# Editing a minibinder against a putative glutathione S-transferase

The surface covered by this 89-residue minibinder is largely helical, with hydrophobic side chains running among polar and charged ones and a loop at one edge. It belongs to a putative glutathione S-transferase from Alphaproteobacteria.

Target: MEVRRLLDWFLVKFNSEVTEYLVTEKIDKRFMPSAAGGGPPDMNAIRAARTNVRYHLQYVGYLIGQRRWLAGNDLTYADLAAAAHLSCVDYLGDVPWDEDEMAKDWYARVKSRPSFRALLADRAPGMPAAAHYADLDF

Starting binder: MEDIEEVVEEVKELLERVKERLEEKRKENGYFTAKDFIGYRSILAFLNASDTDDKEDLIEFIEALVMIFRVFGMDEEADELEEILEKLR

In silico complex, binder last:
Amino acid sequence: MEVRRLLDWFLVKFNSEVTEYLVTEKIDKRFMPSAAGGGPPDMNAIRAARTNVRYHLQYVGYLIGQRRWLAGNDLTYADLAAAAHLSCVDYLGDVPWDEDEMAKDWYARVKSRPSFRALLADRAPGMPAAAHYADLDF
Amino acid sequence: MEDIEEVVEEVKELLERVKERLEEKRKENGYFTAKDFIGYRSILAFLNASDTDDKEDLIEFIEALVMIFRVFGMDEEADELEEILEKLR
Repeated sequence: MEVRRLLDWFLVKFNSEVTEYLVTEKIDKRFMPSAAGGGPPDMNAIRAARTNVRYHLQYVGYLIGQRRWLAGNDLTYADLAAAAHLSCVDYLGDVPWDEDEMAKDWYARVKSRPSFRALLADRAPGMPAAAHYADLDF
Repeated sequence: MEDIEEVVEEVKELLERVKERLEEKRKENGYFTAKDFIGYRSILAFLNASDTDDKEDLIEFIEALVMIFRVFGMDEEADELEEILEKLR
């Protein structure tokens, strides 16, 4: 069950090692009052998450080097879930796409689908997306 | 034997309900929390991918949604999806 394994990977492992930390530190802490935990980000947490995103990006690149899509020859819900999670990190400008061309090419394919358009149009109030976020040829 | 088209519509209606609830929450709060930001984007990606006439594809789709809803704390919706899933099996 490669689709289920990859879903678990991105929904649990990638989320806990990367996405939740970066969004909490860069978005939540920006809008929360200080009594509730708002304030300046924890830069150690951000640095650790950025290190972890490289590891996960290399894993995506490794899989795509052997497969047309993450779970095999066809687009699956594993690709959609992975791309949705990566889009959160990409929104913040924290995915180092230049470090893995295979992963970048895969994301460009998912990003160009009509079903991804609403996600690319979404904007967090007061927090602009990275310049390339919605660009299909980034 | 369940009508696949009726099940697809039931799942779509659930996804639209959750999407609207999150949009109302953002409007009230002025921002998404991290969990809601990630969950909302997952729902958007899946909402337009919900059309299928294949039973096995529909089962996989619902199983993925159960995992998503559990991770993001939407246990009532995940329970609802599991009930639908048992009807297909």

The binder's second helix lies across this surface, while its third meets the target's N-terminal helix and Tyr77. All structures and changes in binding described here are computed, not measured. Each mutant is made from, and compared with, the best design so far, called the incumbent. Edited positions always belong to the binder.

## Phenylalanine in place of Val71

The predicted effect of this edit on binding is neutral. The ring keeps valine's contact with target Leu11 and reaches Val12 and Asn15, but binder Met67 loses Leu11, which may offset the gain. The starting design remains the incumbent.

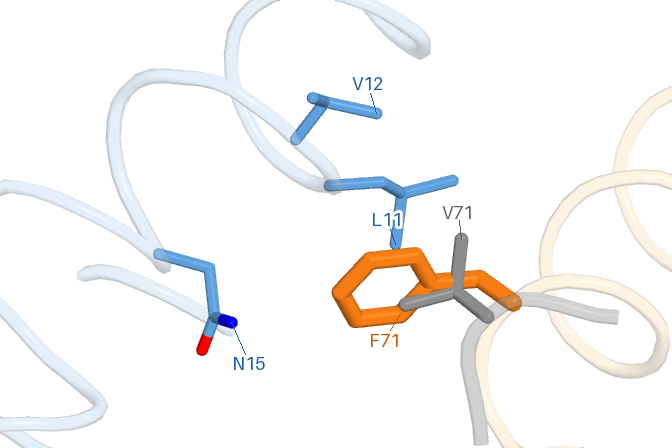
Phenylalanine in place of Val71 near target Leu11, Val12 and Asn15, with the old side chain gray, the new one orange and target residues blue. Here and below, any dashes link polar atoms that lie close in one sampled model; the text goes by what most predictions agree on, which may be fewer bonds.

## Alanine in place of Phe46, methionine in place of Ala49 and arginine in place of Glu60

This combination is likely a setback and is dropped. Phe46 covers target Tyr77, Leu80 and Ala81, whereas alanine reaches only Tyr77. Neither Met49 nor Arg60 finds a steady partner, and binder Asp57 loses its hydrogen bond to target Tyr77. Uncovering this hydrophobic patch is a plausible cause.

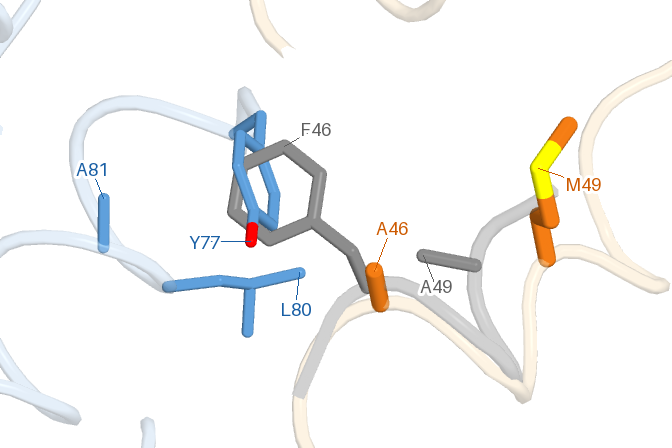
Alanine in place of Phe46 and methionine in place of Ala49, with target Tyr77, Leu80 and Ala81.

## Valine in place of Tyr31, tyrosine in place of Ile38 and lysine in place of Tyr40

With these edits, the predicted association seems to deteriorate sharply, and no reliable complex emerges. In the incumbent, which stands, Tyr31 meets target Phe31, Tyr40 meets Asp122, and Ile38 sits among Thr19, His85 and Cys88. A tyrosine may overfill that last site, but the edits cannot be separated.

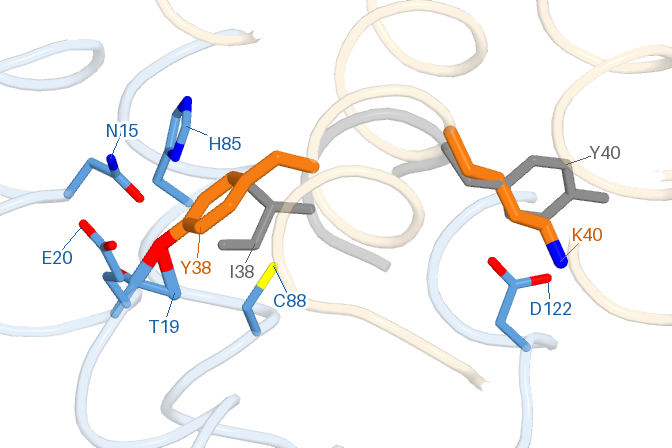
Tyrosine in place of Ile38 and lysine in place of Tyr40, with target Thr19, His85, Cys88 and Asp122.

## Proline in place of Thr33

For this mutant, predicted binding probably persists unchanged. Both side chains only graze target Asp28, so this loop position seems to have little to lose by becoming more rigid. Threonine stays.

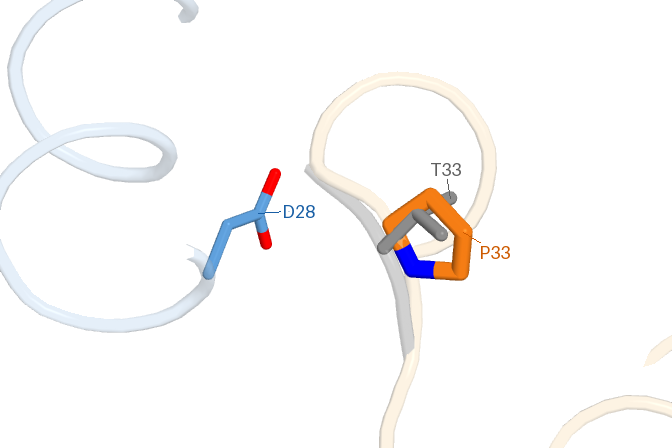
Proline in place of Thr33 beside target Asp28.

## Arginine in place of Tyr31, isoleucine in place of Ala45 and threonine in place of Ala64

The computed effect of these edits is favorable, and the mutant becomes the incumbent. Where Ala45 touches only target Phe116, isoleucine also reaches Leu80, Ser115 and Leu119. Thr64 adds target Tyr77 to the existing Leu7 contact, while Arg31 gives up target Phe31. Nearby, binder Arg41 trades a hydrogen bond to the backbone of target Leu119 for one to Ser87. Fuller packing may explain the gain, though no single edit can claim it.

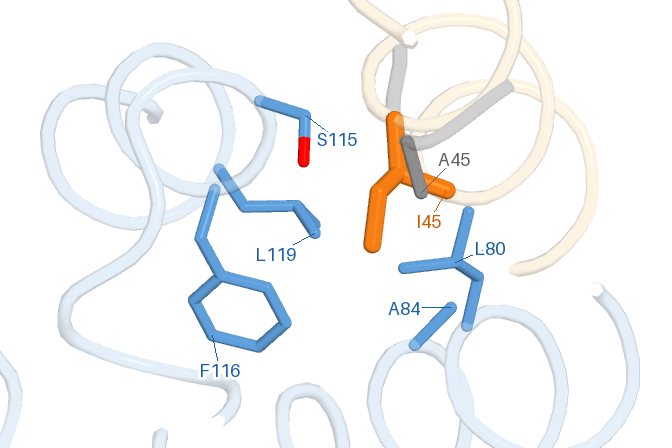
Isoleucine in place of Ala45 among target Leu80, Ser115, Phe116 and Leu119.

## Arginine in place of Ile45 and tyrosine in place of Val71

This pair is likely a major setback, yielding no dependable model of the complex, and is discarded. Since position 71 has already tolerated a ring beside target Leu11, suspicion falls on Arg45, which would bring a charge among target Leu80, Phe116 and Leu119.

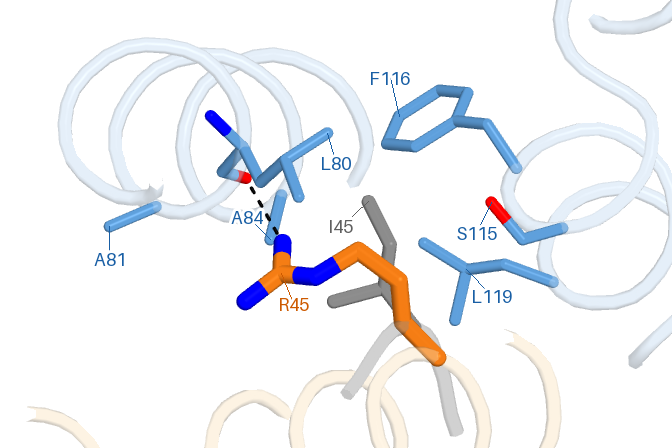
Arginine in place of Ile45 among target Leu80, Phe116 and Leu119.

## Threonine in place of Lys35, methionine in place of Phe37 and glutamine in place of Phe46

Here the modelled association seems to deteriorate greatly, so the incumbent stands. Thr35 loses target Glu20, Met37 keeps Cys88 but loses Val23 and Ile27, and polar Gln46 only brushes Tyr77 and Leu80. Removing both rings probably leaves their hydrophobic sites poorly covered.

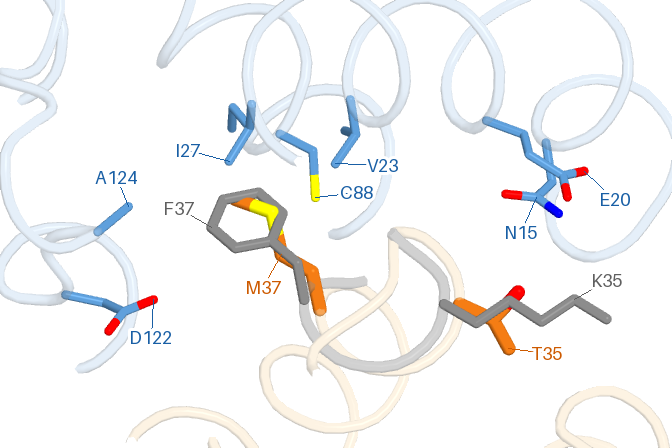
Methionine in place of Phe37 and threonine in place of Lys35, with target Glu20, Val23, Ile27 and Cys88.

## Histidine in place of Arg41

For this mutant, predicted binding probably improves, and it becomes the incumbent. Histidine forfeits arginine's salt bridge with target Asp122 and hydrogen bond to Tyr133. It keeps the hydrogen bond to Ser87 and nestles against Ser87, Cys88, Tyr91 and Leu119, while binder Ile45 gains target Ala84. A compact polar ring apparently suits this site better than a long charged chain.

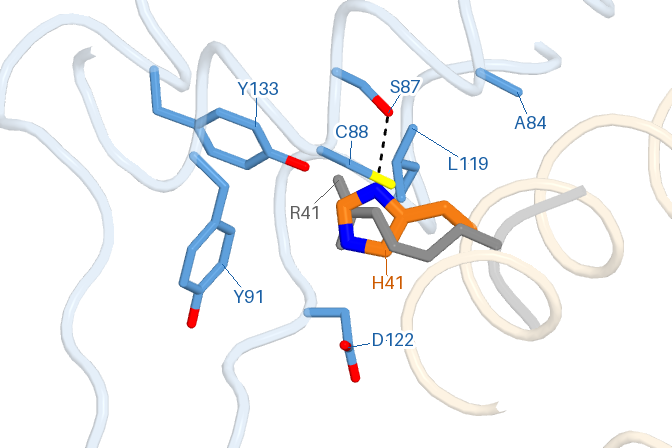
Histidine in place of Arg41, with target Ser87, Cys88, Tyr91, Leu119, Asp122 and Tyr133.

## Leucines in place of Ile45 and Phe46

The predicted effect of these edits is strongly detrimental, and neither is kept. Leu45 retains most of isoleucine's partners, exchanging target Leu119 for Ser115. Leu46 holds only target Leu80, losing Tyr77 and Ala81, which suggests that hydrophobicity cannot replace the breadth of the ring.

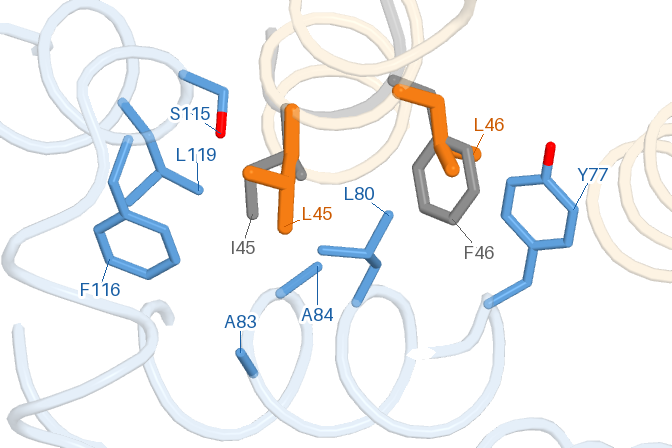
Leucines in place of Ile45 and Phe46, with target Tyr77, Leu80, Ser115 and Leu119.

## Proline in place of Gly30 and serine in place of Glu60

This pair is likely a setback for binding and is dropped. Position 30 still skims target Phe31 and position 60 still touches Tyr77, so the local contacts offer little explanation. Proline may constrain a loop that depends on glycine's flexibility.

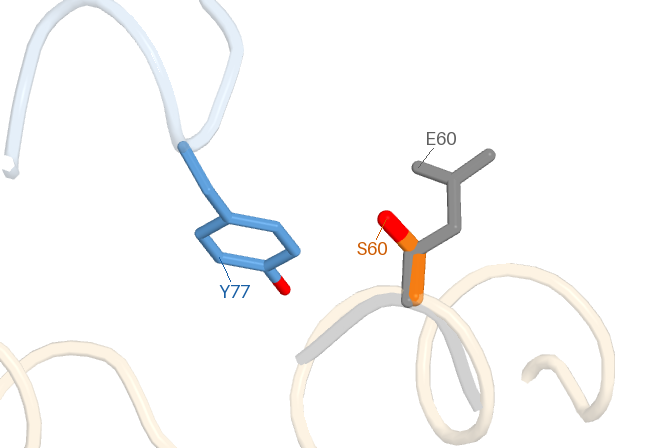
Serine in place of Glu60 beside target Tyr77.

## Aspartate in place of Thr33, arginine in place of His41 and serine in place of Thr64

With these edits, the computed association seems to deteriorate, and the incumbent stays. Arg41 recovers target Asp122 and Tyr133 but loses Tyr91. Ser64 withdraws from target Leu7 and Tyr77, while Asp33 remains at the margin of Asp28. The result agrees with the preference for histidine, though the other edits may contribute.

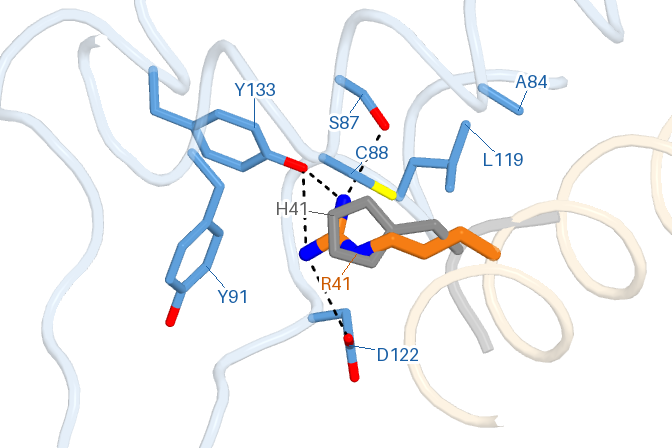
Arginine in place of His41, with target Ser87, Tyr91, Asp122 and Tyr133.

## Leucine in place of His41

For this mutant, predicted binding probably deteriorates severely, with no credible placement on the target. Unlike histidine and arginine, leucine cannot hydrogen-bond to target Ser87, so the site seems to need polarity as well as bulk. Histidine stays.

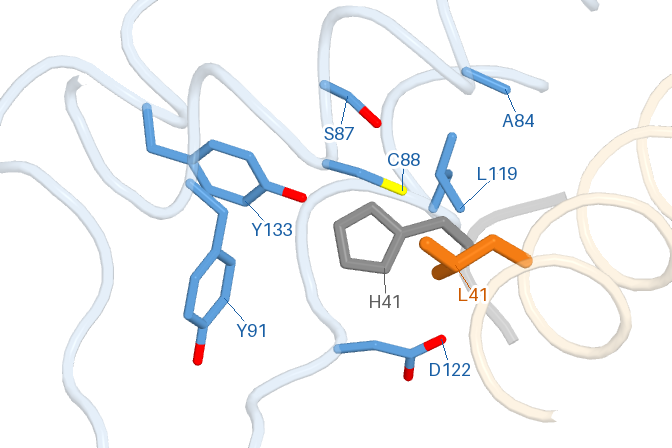
Leucine in place of His41 among target Ser87, Cys88, Tyr91 and Leu119.

## Alanine in place of Ile45 and glycine in place of Asn48

The modelled effect of these edits is neutral, and the incumbent is retained. Ala45 keeps only target Phe116, and Gly48 all but loses Ser115. Isoleucine's wider reach therefore appears dispensable in this setting.

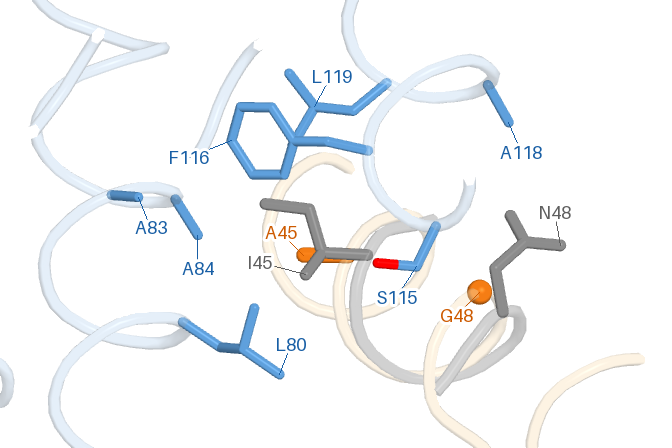
Alanine in place of Ile45 and glycine in place of Asn48, with target Leu80, Ser115, Phe116 and Leu119.

## Glutamine in place of Lys35 and methionine in place of Tyr40

This pair is likely a wash and is not carried forward. Gln35 loosens the contact with target Glu20, and Met40 that with Asp122. Neither contact with an acidic residue seems to bear much weight.

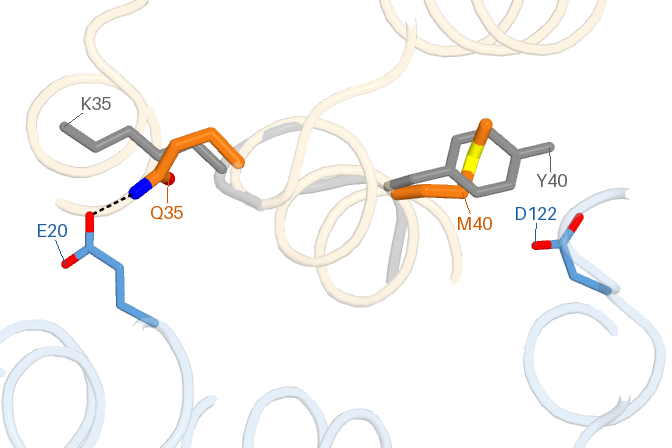
Glutamine in place of Lys35 and methionine in place of Tyr40, with target Glu20 and Asp122.

## Alanine in place of Phe37, aspartate in place of His41 and tryptophan in place of Glu60

With these edits, the predicted association seems to collapse, leaving no trustworthy complex, and the incumbent stands. Alanine removes the ring spanning target Val23, Ile27, Cys88 and Tyr91, aspartate brings a negative charge near Asp122, and tryptophan adds bulk beside Tyr77. Any of these could be responsible.

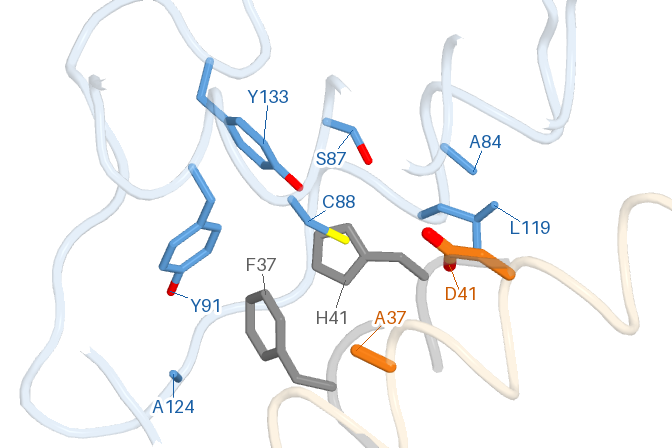
Aspartate in place of His41 and alanine in place of Phe37, with target Ser87, Cys88 and Tyr91.

## Valine in place of Leu44

For this mutant, predicted binding probably persists unchanged. Valine keeps target Leu119 and exchanges Asp122 for Ala118, so a smaller aliphatic side chain appears sufficient. Leucine is retained.

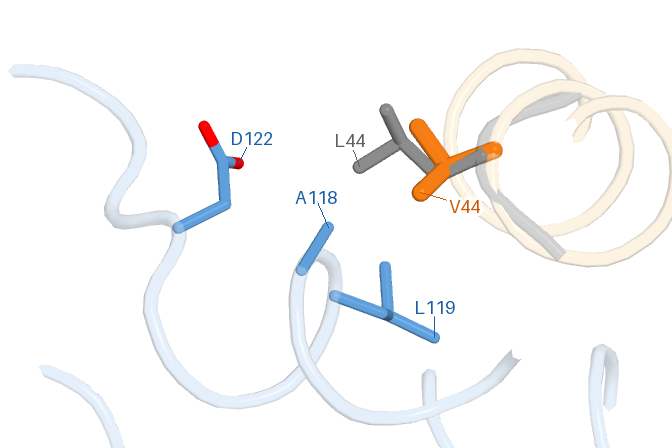
Valine in place of Leu44, with target Ala118, Leu119 and Asp122.

## Alanine in place of Ile45 and leucine in place of Phe61

The computed effect of these edits is neutral, and the incumbent stays. Ala45 again retreats to target Phe116 without evident cost. Leu61 preserves the contact with target Tyr77, which apparently needs no ring from this position.

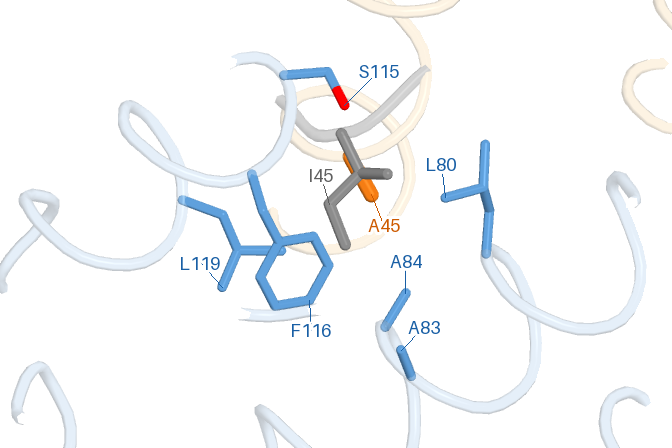
Alanine in place of Ile45, with target Leu80, Ala84, Phe116 and Leu119.

## Phenylalanine in place of Arg31 and histidine in place of Ser42

This pair is likely an improvement and gives the new incumbent. Arg31 has no steady partner, whereas phenylalanine rests against the target's own Phe31 and Met32. Ser42 hardly reaches target Ala84, whereas histidine contacts both Ala84 and His85. Each ring covers additional surface, and either or both may account for the gain.

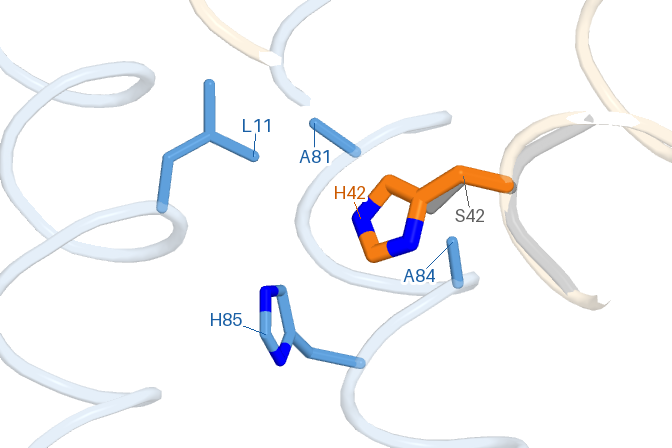
Histidine in place of Ser42 beside target Ala84 and His85.

## Leucine in place of Phe32, alanine in place of Gly39 and leucine in place of His42

With these edits, the modelled association seems to hold, and the incumbent remains. Position 32 stays at the fringe of target Ile27, and position 39 still lacks a partner. Leu42 keeps target Ala84 and exchanges His85 for Leu11 and Ala81, suggesting that more than one shape fits here.

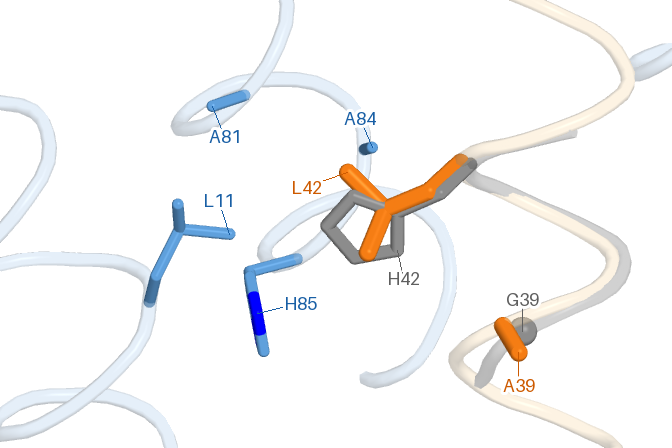
Leucine in place of His42 and alanine in place of Gly39, with target Leu11, Ala81, Ala84 and His85.

## What the target asks of a binder

The best design carries Phe31, His41, His42, Ile45 and Thr64. Its interface is modelled with confidence, and it is predicted to bind far better than the start.

Final binder: MEDIEEVVEEVKELLERVKERLEEKRKENGFFTAKDFIGYHHILIFLNASDTDDKEDLIEFIETLVMIFRVFGMDEEADELEEILEKLR

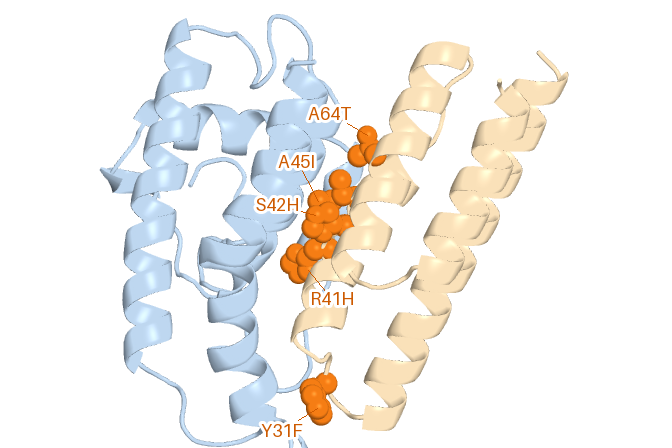
The final complex, with the target pale blue, the binder pale orange and side chains that differ from the start as orange spheres.

The predictions favor an interface built on the binder's second helix. The clearest preference is at position 41, for a compact polar ring that hydrogen-bonds to target Ser87 while lying against Cys88 and Leu119. They also favor phenylalanine at 37, against target Val23, Ile27 and Tyr91, and at 46, against Tyr77, Leu80 and Ala81. Every mutant lacking either ring fares worse, although each carries other edits too. The same caution applies to keeping Ile38 and Glu60.

An aromatic residue at 31, facing target Phe31 and Met32, is favored together with histidine or leucine at 42, over Ala84. Position 45 accepts isoleucine or alanine, and 44, 61 and 71 tolerate other hydrophobic side chains. The predictions argue against leucine at 41 and, less directly, against aspartate there, a charge at 45, or smaller side chains at 37 and 46.